# Antibody Fv designs against ThiS

The target was the bacterial thiamine biosynthesis protein ThiS (residues unprefixed): MHITINDSPLELTEDVSLFDVLTRLNHPVQGVAVAVNHTIVPKTAWQTHQLHHGDSVLIFQAIAGG

The starting Fv (heavy chain H:, light chain L:, each numbered sequentially): VH: QVHLVQSGAEVKKPGASVKVSCKASGYTFTDDEMHWVRQAPGQRLEWMGWILLEEGFTRYSQKFQDRVTITRDTSASTAYMELSSLRSEDTAVYYCALTIYYNGKIAATIWGQGTMVTVSS VL: DIVMTQSPDSLAVSLGERATINCKSSQNLYYFLNGNNYLAWYQQKPGQPPKLLFYWASTRASGVPDRFSGSGSGTDFTLTISSLQAEDVAVYYCHQSGFLPYTFGGGTKVEIK

This is the structural model for those sequences.
């Protein structure tokens, strides 16, 4: 499975959730927002949101409380 | 003002489990990290995992992933670390450590007093 | 696992003199997505939990005296105490949180000469 994260390619050997990818990268989880294919995935859905081949993941910093 | 108080020392036999508690006072659980770190006598520190206190998400050291479970009880302001299938090499002081974030930066780091766990036959 | 190698293992320094502690990581700790080096320094005194001194290599934690400084990037990092005080006698650990599992160095014991 092939995805992009902030326009950088990432190759995955199995089906994974968004949180699994963030954990593989050891990406910080505080104050972070994530979009998949231009749609925000709320933090409560990170563990259940499954990624598919060709998905575009955008990770960016969100201000606390906003 | 934020304090972490851990449960008392434990003596266990090989094969048993231990569950260490870590109660926070002066702090309401938020999107901050509670880490668990151990230190065997005379040895370096060893990271075991963390939990996001609000969401309950965990990241574990692969070394411990089959034997460790980190949880929290938001209503009791308490985090827990349970280590199963204990061996003599698990004898160590176990610490909880809270990392409080503000605007993506570390605002404070607070450590519990440590809990001695001794595994002996 | 990422190996964190500290040098020296122990260091004796006269009061008011400079103490320098080095830490090497077996992998580059620079995280390209946010530009931070995931290297921290801890101080641990006997019978006490560790105390955070620096994170992101050079960012000072709250309450850490100005005589402490953290520097370096990538794989090579340094903690410096510009003028050693009696209360600085401790074991110092570097710590990486760039890759799971997070790992600590072997420690550097700092003593008064």
């Amino acid at each position: 499975m092939h995805i992009t994260i902030n326009d950088s390619p990432l190759e995955l050997t199995e089906d994974v959730s968004l949180f699994d990818v963030l954990t593989r990268l050891n990406h910080p989880v505080q104050g972070v927002a994530v979009a998949v294919n231009h749609t925000i995935v709320p933090k409560t859905a990170w563990q259940t949101h499954q990624l598919h081949h060709g998905d575009s993941v955008l990770i960016f910093q969100a201000i606390a409380g906003g | 003002q934020v304090h972490l108080v851990q449960s008392g020392a434990e003596v266990k036999k090989p094969g048993a489990s231990v569950k260490v508690s870590c109660k926070a006072s002066g702090y309401t659980f938020t999107d901050d990290e509670m880490h668990w770190v151990r230190q065997a006598p005379g040895q370096r520190l060893e990271w075991m995992g963390w939990i996001l206190l609000e969401e309950g998400f965990t990241r574990y050291s692969q070394k411990f992933q089959d034997r460790v479970t980190i949880t929290r009880d938001t209503s009791a302001s308490t985090a827990y670390m349970e280590l199963s299938s204990l061996r003599s090499e698990d004898t160590a002081v176990y610490y909880c450590a809270l990392t409080i974030y503000y605007n993506g930066k570390i605002a404070a780091t607070i450590w519990g007093q440590g809990t001695m766990v001794t595994v002996s036959s | 696992d990422i190996v964190m190698t500290q040098s020296p293992d122990s260091l004796a320094v006269s009061l008011g003199e400079r103490a320098t502690i080095n830490c090497k990581s077996s992998q580059n700790l620079y995280y390209f997505l946010n530009g931070n080096n995931y290297l921290a320094w801890y101080q641990q005194k006997p019978g006490q939990p560790p105390k955070l001194l620096f994170y992101w290599a050079s960012t000072r934690a709250s309450g850490v005296p100005d005589r402490f400084s953290g520097s370096g990037s990538g794989t090579d990092f340094t903690l410096t105490i510009s003028s050693l005080q009696a209360e600085d006698v401790a074991v110092y650990y570097c710590h990486q949180s760039g890759f799971l599992p997070y790992t600590f160095g072997g420690g550097t014991k700092v003593e008064i000469k």

All structures and outcomes here were predicted, not measured.

## L:Y31I and L:S97A

In CDR-L1, L:Y31 hydrogen-bonded to H27 and lay against H27 and P28. In CDR-L3, the backbone of L:S97 bonded to N26. The short version for this pair: likely much worse binding. No reliable pose emerged. Isoleucine lacks tyrosine's ring and hydroxyl, a plausible cost, though neither mutation was isolated.

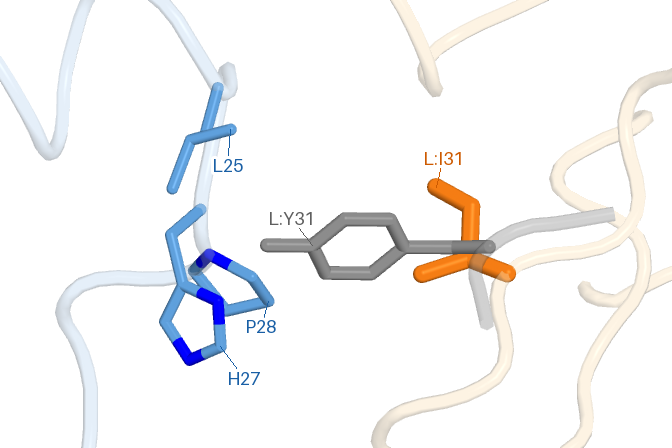
L:Y31I overlaid on the earlier pose near L25, H27 and P28, with the old side chain gray, the new one orange and target residues blue. The close-ups each come from a single predicted structure, whose polar contacts are dashed; only those that persist from model to model count as bonds in the text.

## H:F57I and L:Y31R

H:F57, in CDR-H2, rested against F19, K43 and Q47, while L:Y31 engaged H27 and P28. Computed against the template (the best design so far), the outcome was strongly negative for binding. The model could not place the Fv with confidence, perhaps because two aromatic contacts had gone at once.

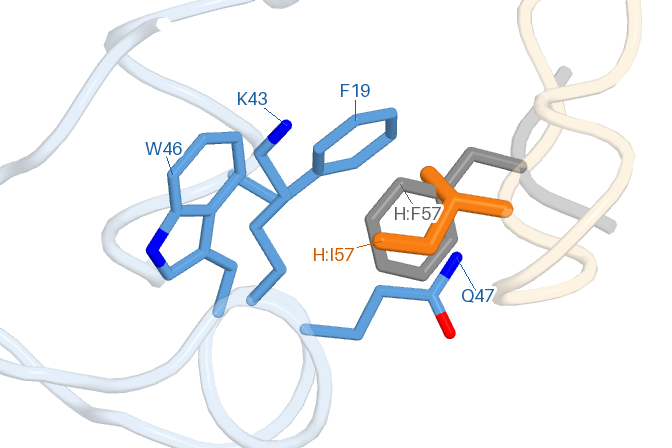
H:F57I beside F19, K43, W46 and Q47.

## H:E55Y

H:E55, in CDR-H2, lay against K43 without forming a salt bridge. Applied to this binder, H:E55Y was predicted to benefit binding. The tyrosine kept K43 and added T44, probably because a ring covers more of this helical surface than glutamate does. This design became the template.

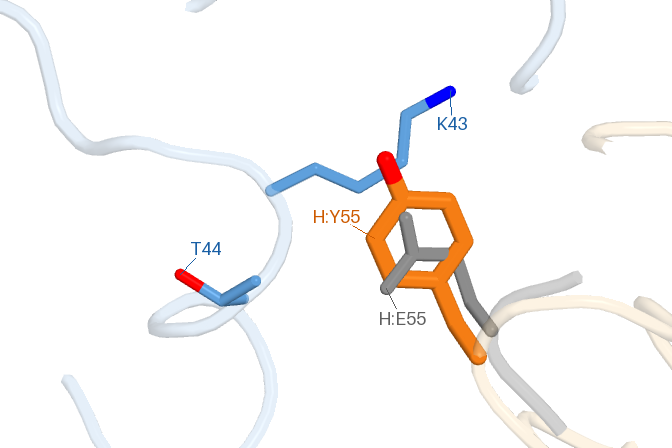
H:E55Y beside K43 and T44.

## H:N103V

H:N103, in CDR-H3, only brushed I63, A64 and G66 in the target's C-terminal tail. Of the template and the H:N103V variant, neither was the better predicted binder. Valine merely grazed G66, so one marginal contact seemed to have replaced another. The template stayed.

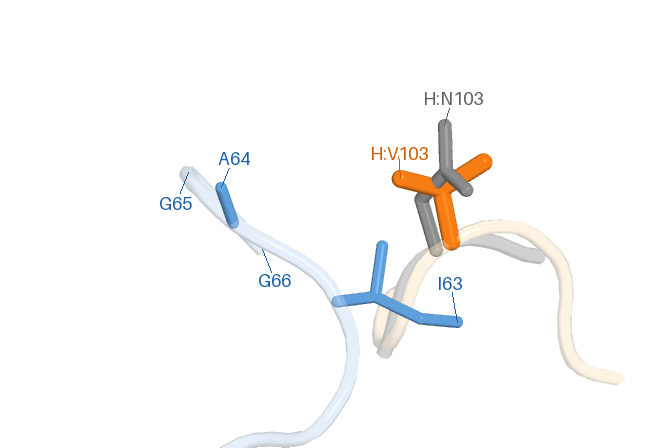
H:N103V beside I63, A64, G65 and G66.

## H:F57W and H:R59H

H:F57 contacted F19, K43, W46 and Q47. Nearby in CDR-H2, H:R59 hydrogen-bonded to T23, N26 and the backbones of L22 and H27. In short, this pair likely bound much worse. Its pose was uncertain. Histidine cannot match arginine's reach or number of hydrogen-bond donors, and tryptophan may have been too bulky, but their effects could not be separated.

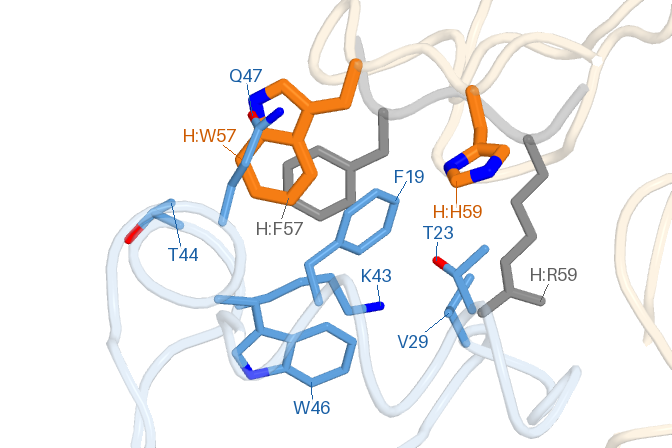
H:F57W and H:R59H among F19, T23, V29, K43, W46 and Q47.

## H:F57T and L:L100Y

H:F57 sat against F19, K43, W46 and Q47, and L:L100, in CDR-L3, touched N26. Compared with the template, the computed outcome was sharply negative for binding. No dependable arrangement was found. Threonine may have left the largely aromatic patch uncovered, or the new tyrosine may have crowded N26.

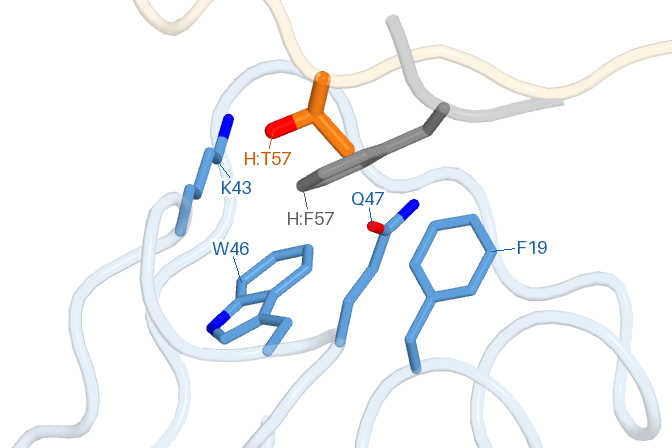
H:F57T beside F19, K43, W46 and Q47.

## H:R59I and L:F32Y

H:R59 bonded to L22, T23, N26 and H27, while L:F32, in CDR-L1, had only a glancing contact with S8. These mutations were predicted to be detrimental to binding. The Fv adopted a different pose, with H:I59 against G31 and V32 and L:Y32 skimming N26. Isoleucine's side chain cannot hydrogen-bond, so the pair may have removed an anchor for the original orientation.

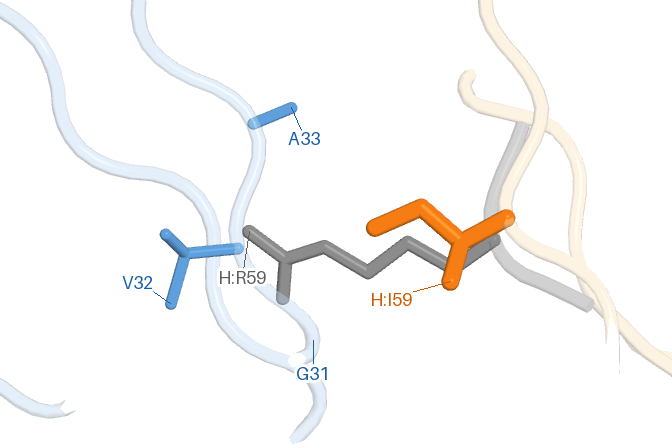
H:R59I near G31, V32 and A33, with the old binder overlaid on the new pose.

## H:L52V and H:N103Y

H:L52, in CDR-H2, contacted V29, and H:N103 lay at the fringe of the tail. Of the template and this variant, the better predicted binder was the variant. H:V52 kept V29 and H:Y103 settled against G65. H:F57 also reached V29, and H:D31 gained contact with Q30 and a bond to the G31 backbone. H:E33 lost Q30, and H:R59 lost its bond to N26.

Tyrosine may have spanned a gap that asparagine and valine could not, while the shorter H:V52 may have let its neighbours approach. Neither could be credited alone, and both entered the template.

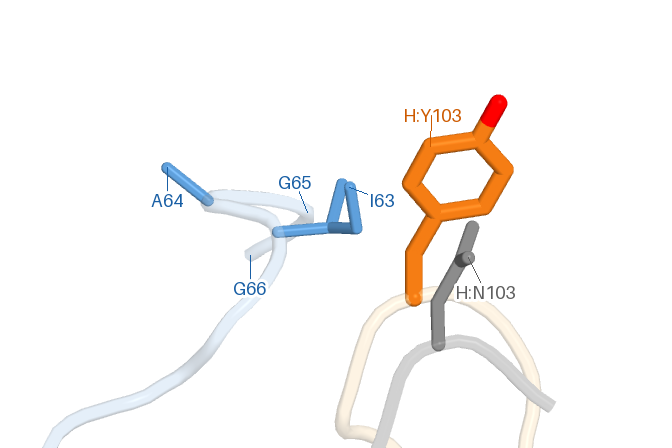
H:N103Y beside I63, A64, G65 and G66.

## H:Y55D and L:Y31D

H:Y55 covered K43 and T44. L:Y31 now bonded to the L25 backbone while resting on H27. The short version for the two aspartates: likely far weaker binding. The complex could not be modelled reliably. Any attraction to K43 apparently failed to make up for losing two rings.

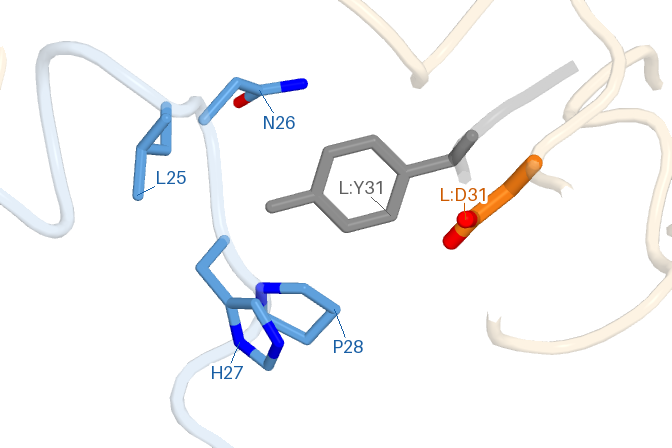
L:Y31D overlaid on the earlier pose near L25, N26, H27 and P28.

## H:Y101R and L:L33P

H:Y101, in CDR-H3, lay against Q30, and L:L33, in CDR-L1, against I5, N6 and H27. Computed against the template, the result was heavily negative for binding. The Fv's position was unresolved. Proline could have distorted CDR-L1 while shrinking its nonpolar contact, and arginine may have fitted Q30 less well than a ring.

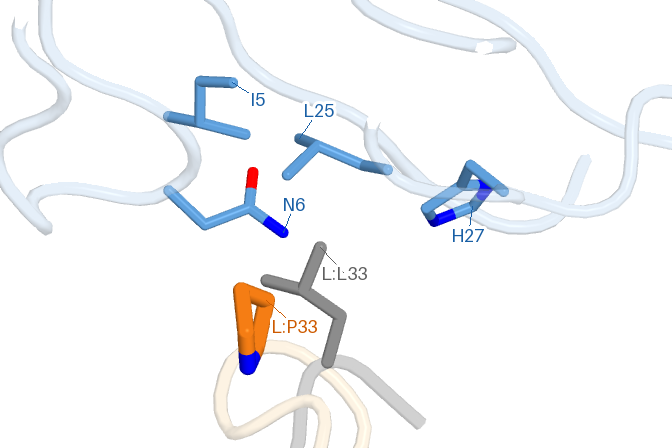
L:L33P beside I5, N6, L25 and H27.

## L:Y31T

L:Y31 contacted H27 and bonded to the L25 backbone. On its own, L:Y31T was predicted to be very detrimental to binding. Threonine made no consistent contact, and L:L33 lost I5. A hydroxyl on so short a side chain probably could not reach the target.

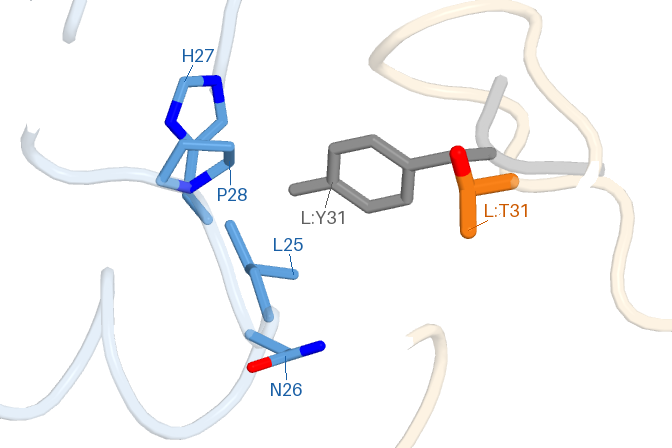
L:Y31T beside L25, N26, H27 and P28.

## H:D31Q and H:R59H

H:D31, in CDR-H1, formed a salt bridge with K43, touched Q30 and bonded to the G31 backbone. H:R59 bonded to L22, T23 and H27. Of the two designs, the template was by far the better predicted binder. The variant had no trustworthy pose. Glutamine removed the charge facing K43 and histidine shortened a multiple hydrogen-bond donor, either of which might have sufficed.

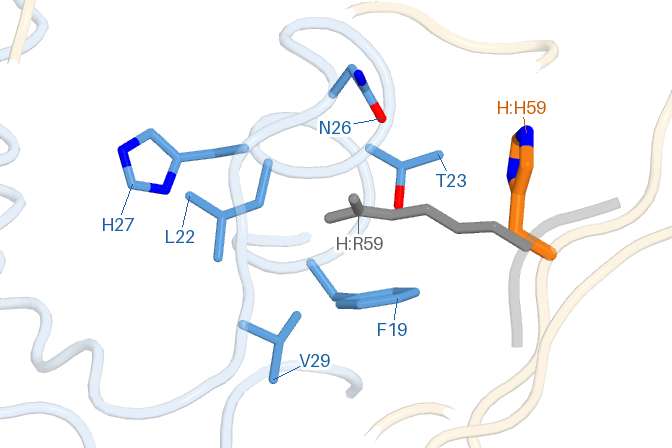
H:R59H overlaid on the earlier pose near L22, T23, N26 and H27.

## L:Y31K

L:Y31 met the target at L25 and H27. The short version for L:Y31K: likely much poorer binding. No clear docking emerged. Lysine has length but no flat face to lay on H27, so this result and L:Y31T together suggested that the ring mattered.

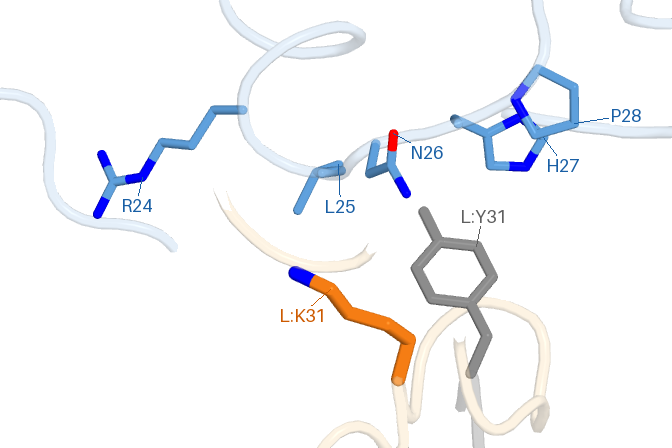
L:Y31K beside R24, L25, N26, H27 and P28.

## H:Y101L and L:L33D

H:Y101 touched Q30, and L:L33 touched I5, N6 and H27. Relative to the template, the computed outcome was strongly negative for binding. H:L101 kept Q30 and H:D32 gained a bond to it, but L:D33 had no stable contact. L:Y31 lost L25 and H27, and H:V52 lost V29. This pattern suggested, without isolating the cause, that a charge at a partly nonpolar site had loosened CDR-L1.

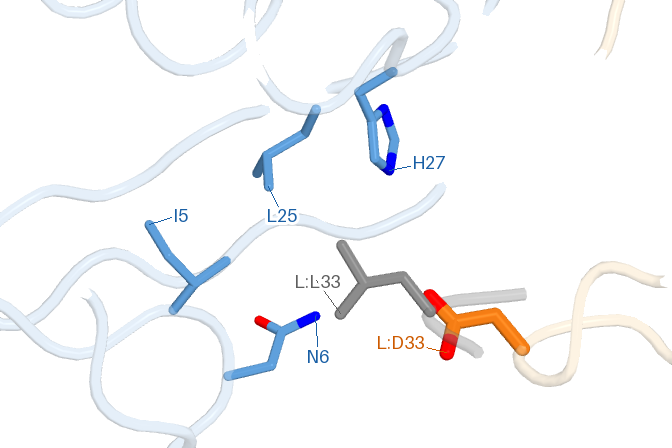
L:L33D beside I5, N6, L25 and H27.

## H:R59S and L:N34D

H:R59 bonded to L22, T23 and H27 and lay against N26, while L:N34, in CDR-L1, scarcely reached P28. Applied together, these mutations were predicted to harm binding severely. The pose could not be established. Serine was probably too short to replace arginine's bonds, though the new charge near P28 may have contributed.

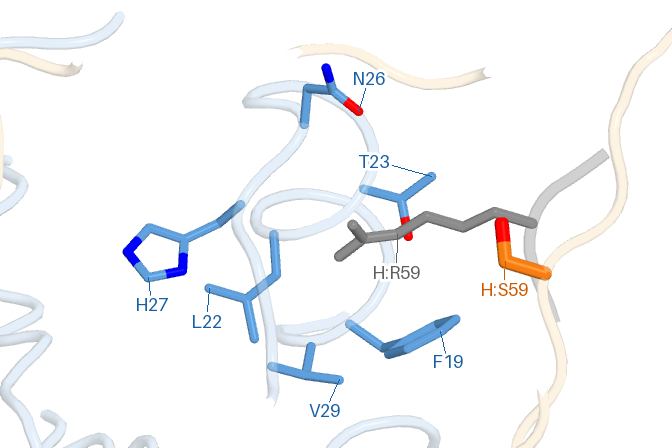
H:R59S among F19, L22, T23, N26, H27 and V29.

## H:Y101F and H:G104D

H:Y101 rested on Q30, which H:G104, also in CDR-H3, only grazed. Between the template and this variant, the predicted binding favored the variant. H:F101 kept Q30, suggesting that the hydroxyl was dispensable, and H:D104 reached Q61. H:E33 regained its contact and hydrogen bond with Q30. H:D31 traded its Q30 packing and G31 bond for a backbone bond to Q30, and H:W50 lost V29.

A side chain in place of glycine may have extended the interface, though the gain belonged to the pair. Both mutations were kept.

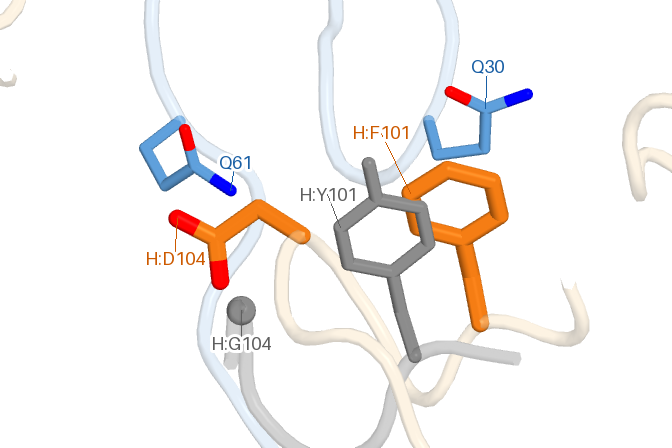
H:G104D and H:Y101F beside Q30 and Q61.

## The resulting Fv

The best design overall carried H:L52V, H:E55Y, H:Y101F, H:N103Y and H:G104D. It was predicted to bind far better than the starting Fv, with a confidently modelled interface.

Its sequence: VH: QVHLVQSGAEVKKPGASVKVSCKASGYTFTDDEMHWVRQAPGQRLEWMGWIVLEYGFTRYSQKFQDRVTITRDTSASTAYMELSSLRSEDTAVYYCALTIFYYDKIAATIWGQGTMVTVSS VL: DIVMTQSPDSLAVSLGERATINCKSSQNLYYFLNGNNYLAWYQQKPGQPPKLLFYWASTRASGVPDRFSGSGSGTDFTLTISSLQAEDVAVYYCHQSGFLPYTFGGGTKVEIK

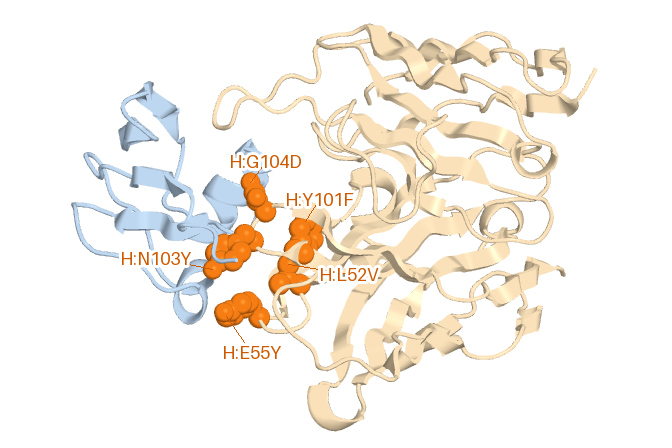
The final complex, with the target pale blue, the binder pale orange and mutated side chains as orange spheres.

## What ThiS wants from a binder

The predictions favored holding the L22 to Q30 stretch from both chains. Arginine at H:59 bonded to L22, T23, N26 and H27. Tyrosine at L:31 and leucine at L:33 covered H27, while L:Y102 and the backbones of L:S97 and L:G98 bonded to N26. H:V52 met V29, and H:E33 and H:F101 met Q30.

On the helical patch, they favored phenylalanine at H:57 against F19 and W46, tyrosine at H:55 over K43 and T44, and aspartate at H:31 paired with K43. The improved designs also extended CDR-H3 contacts, ending with H:Y103 along I63 to G65 and H:D104 against Q61.

The predictions argued most directly against short or flexible, charged replacements for L:Y31. Every design that replaced H:F57, H:R59 or L:L33 also lost predicted binding, although each carried a second mutation.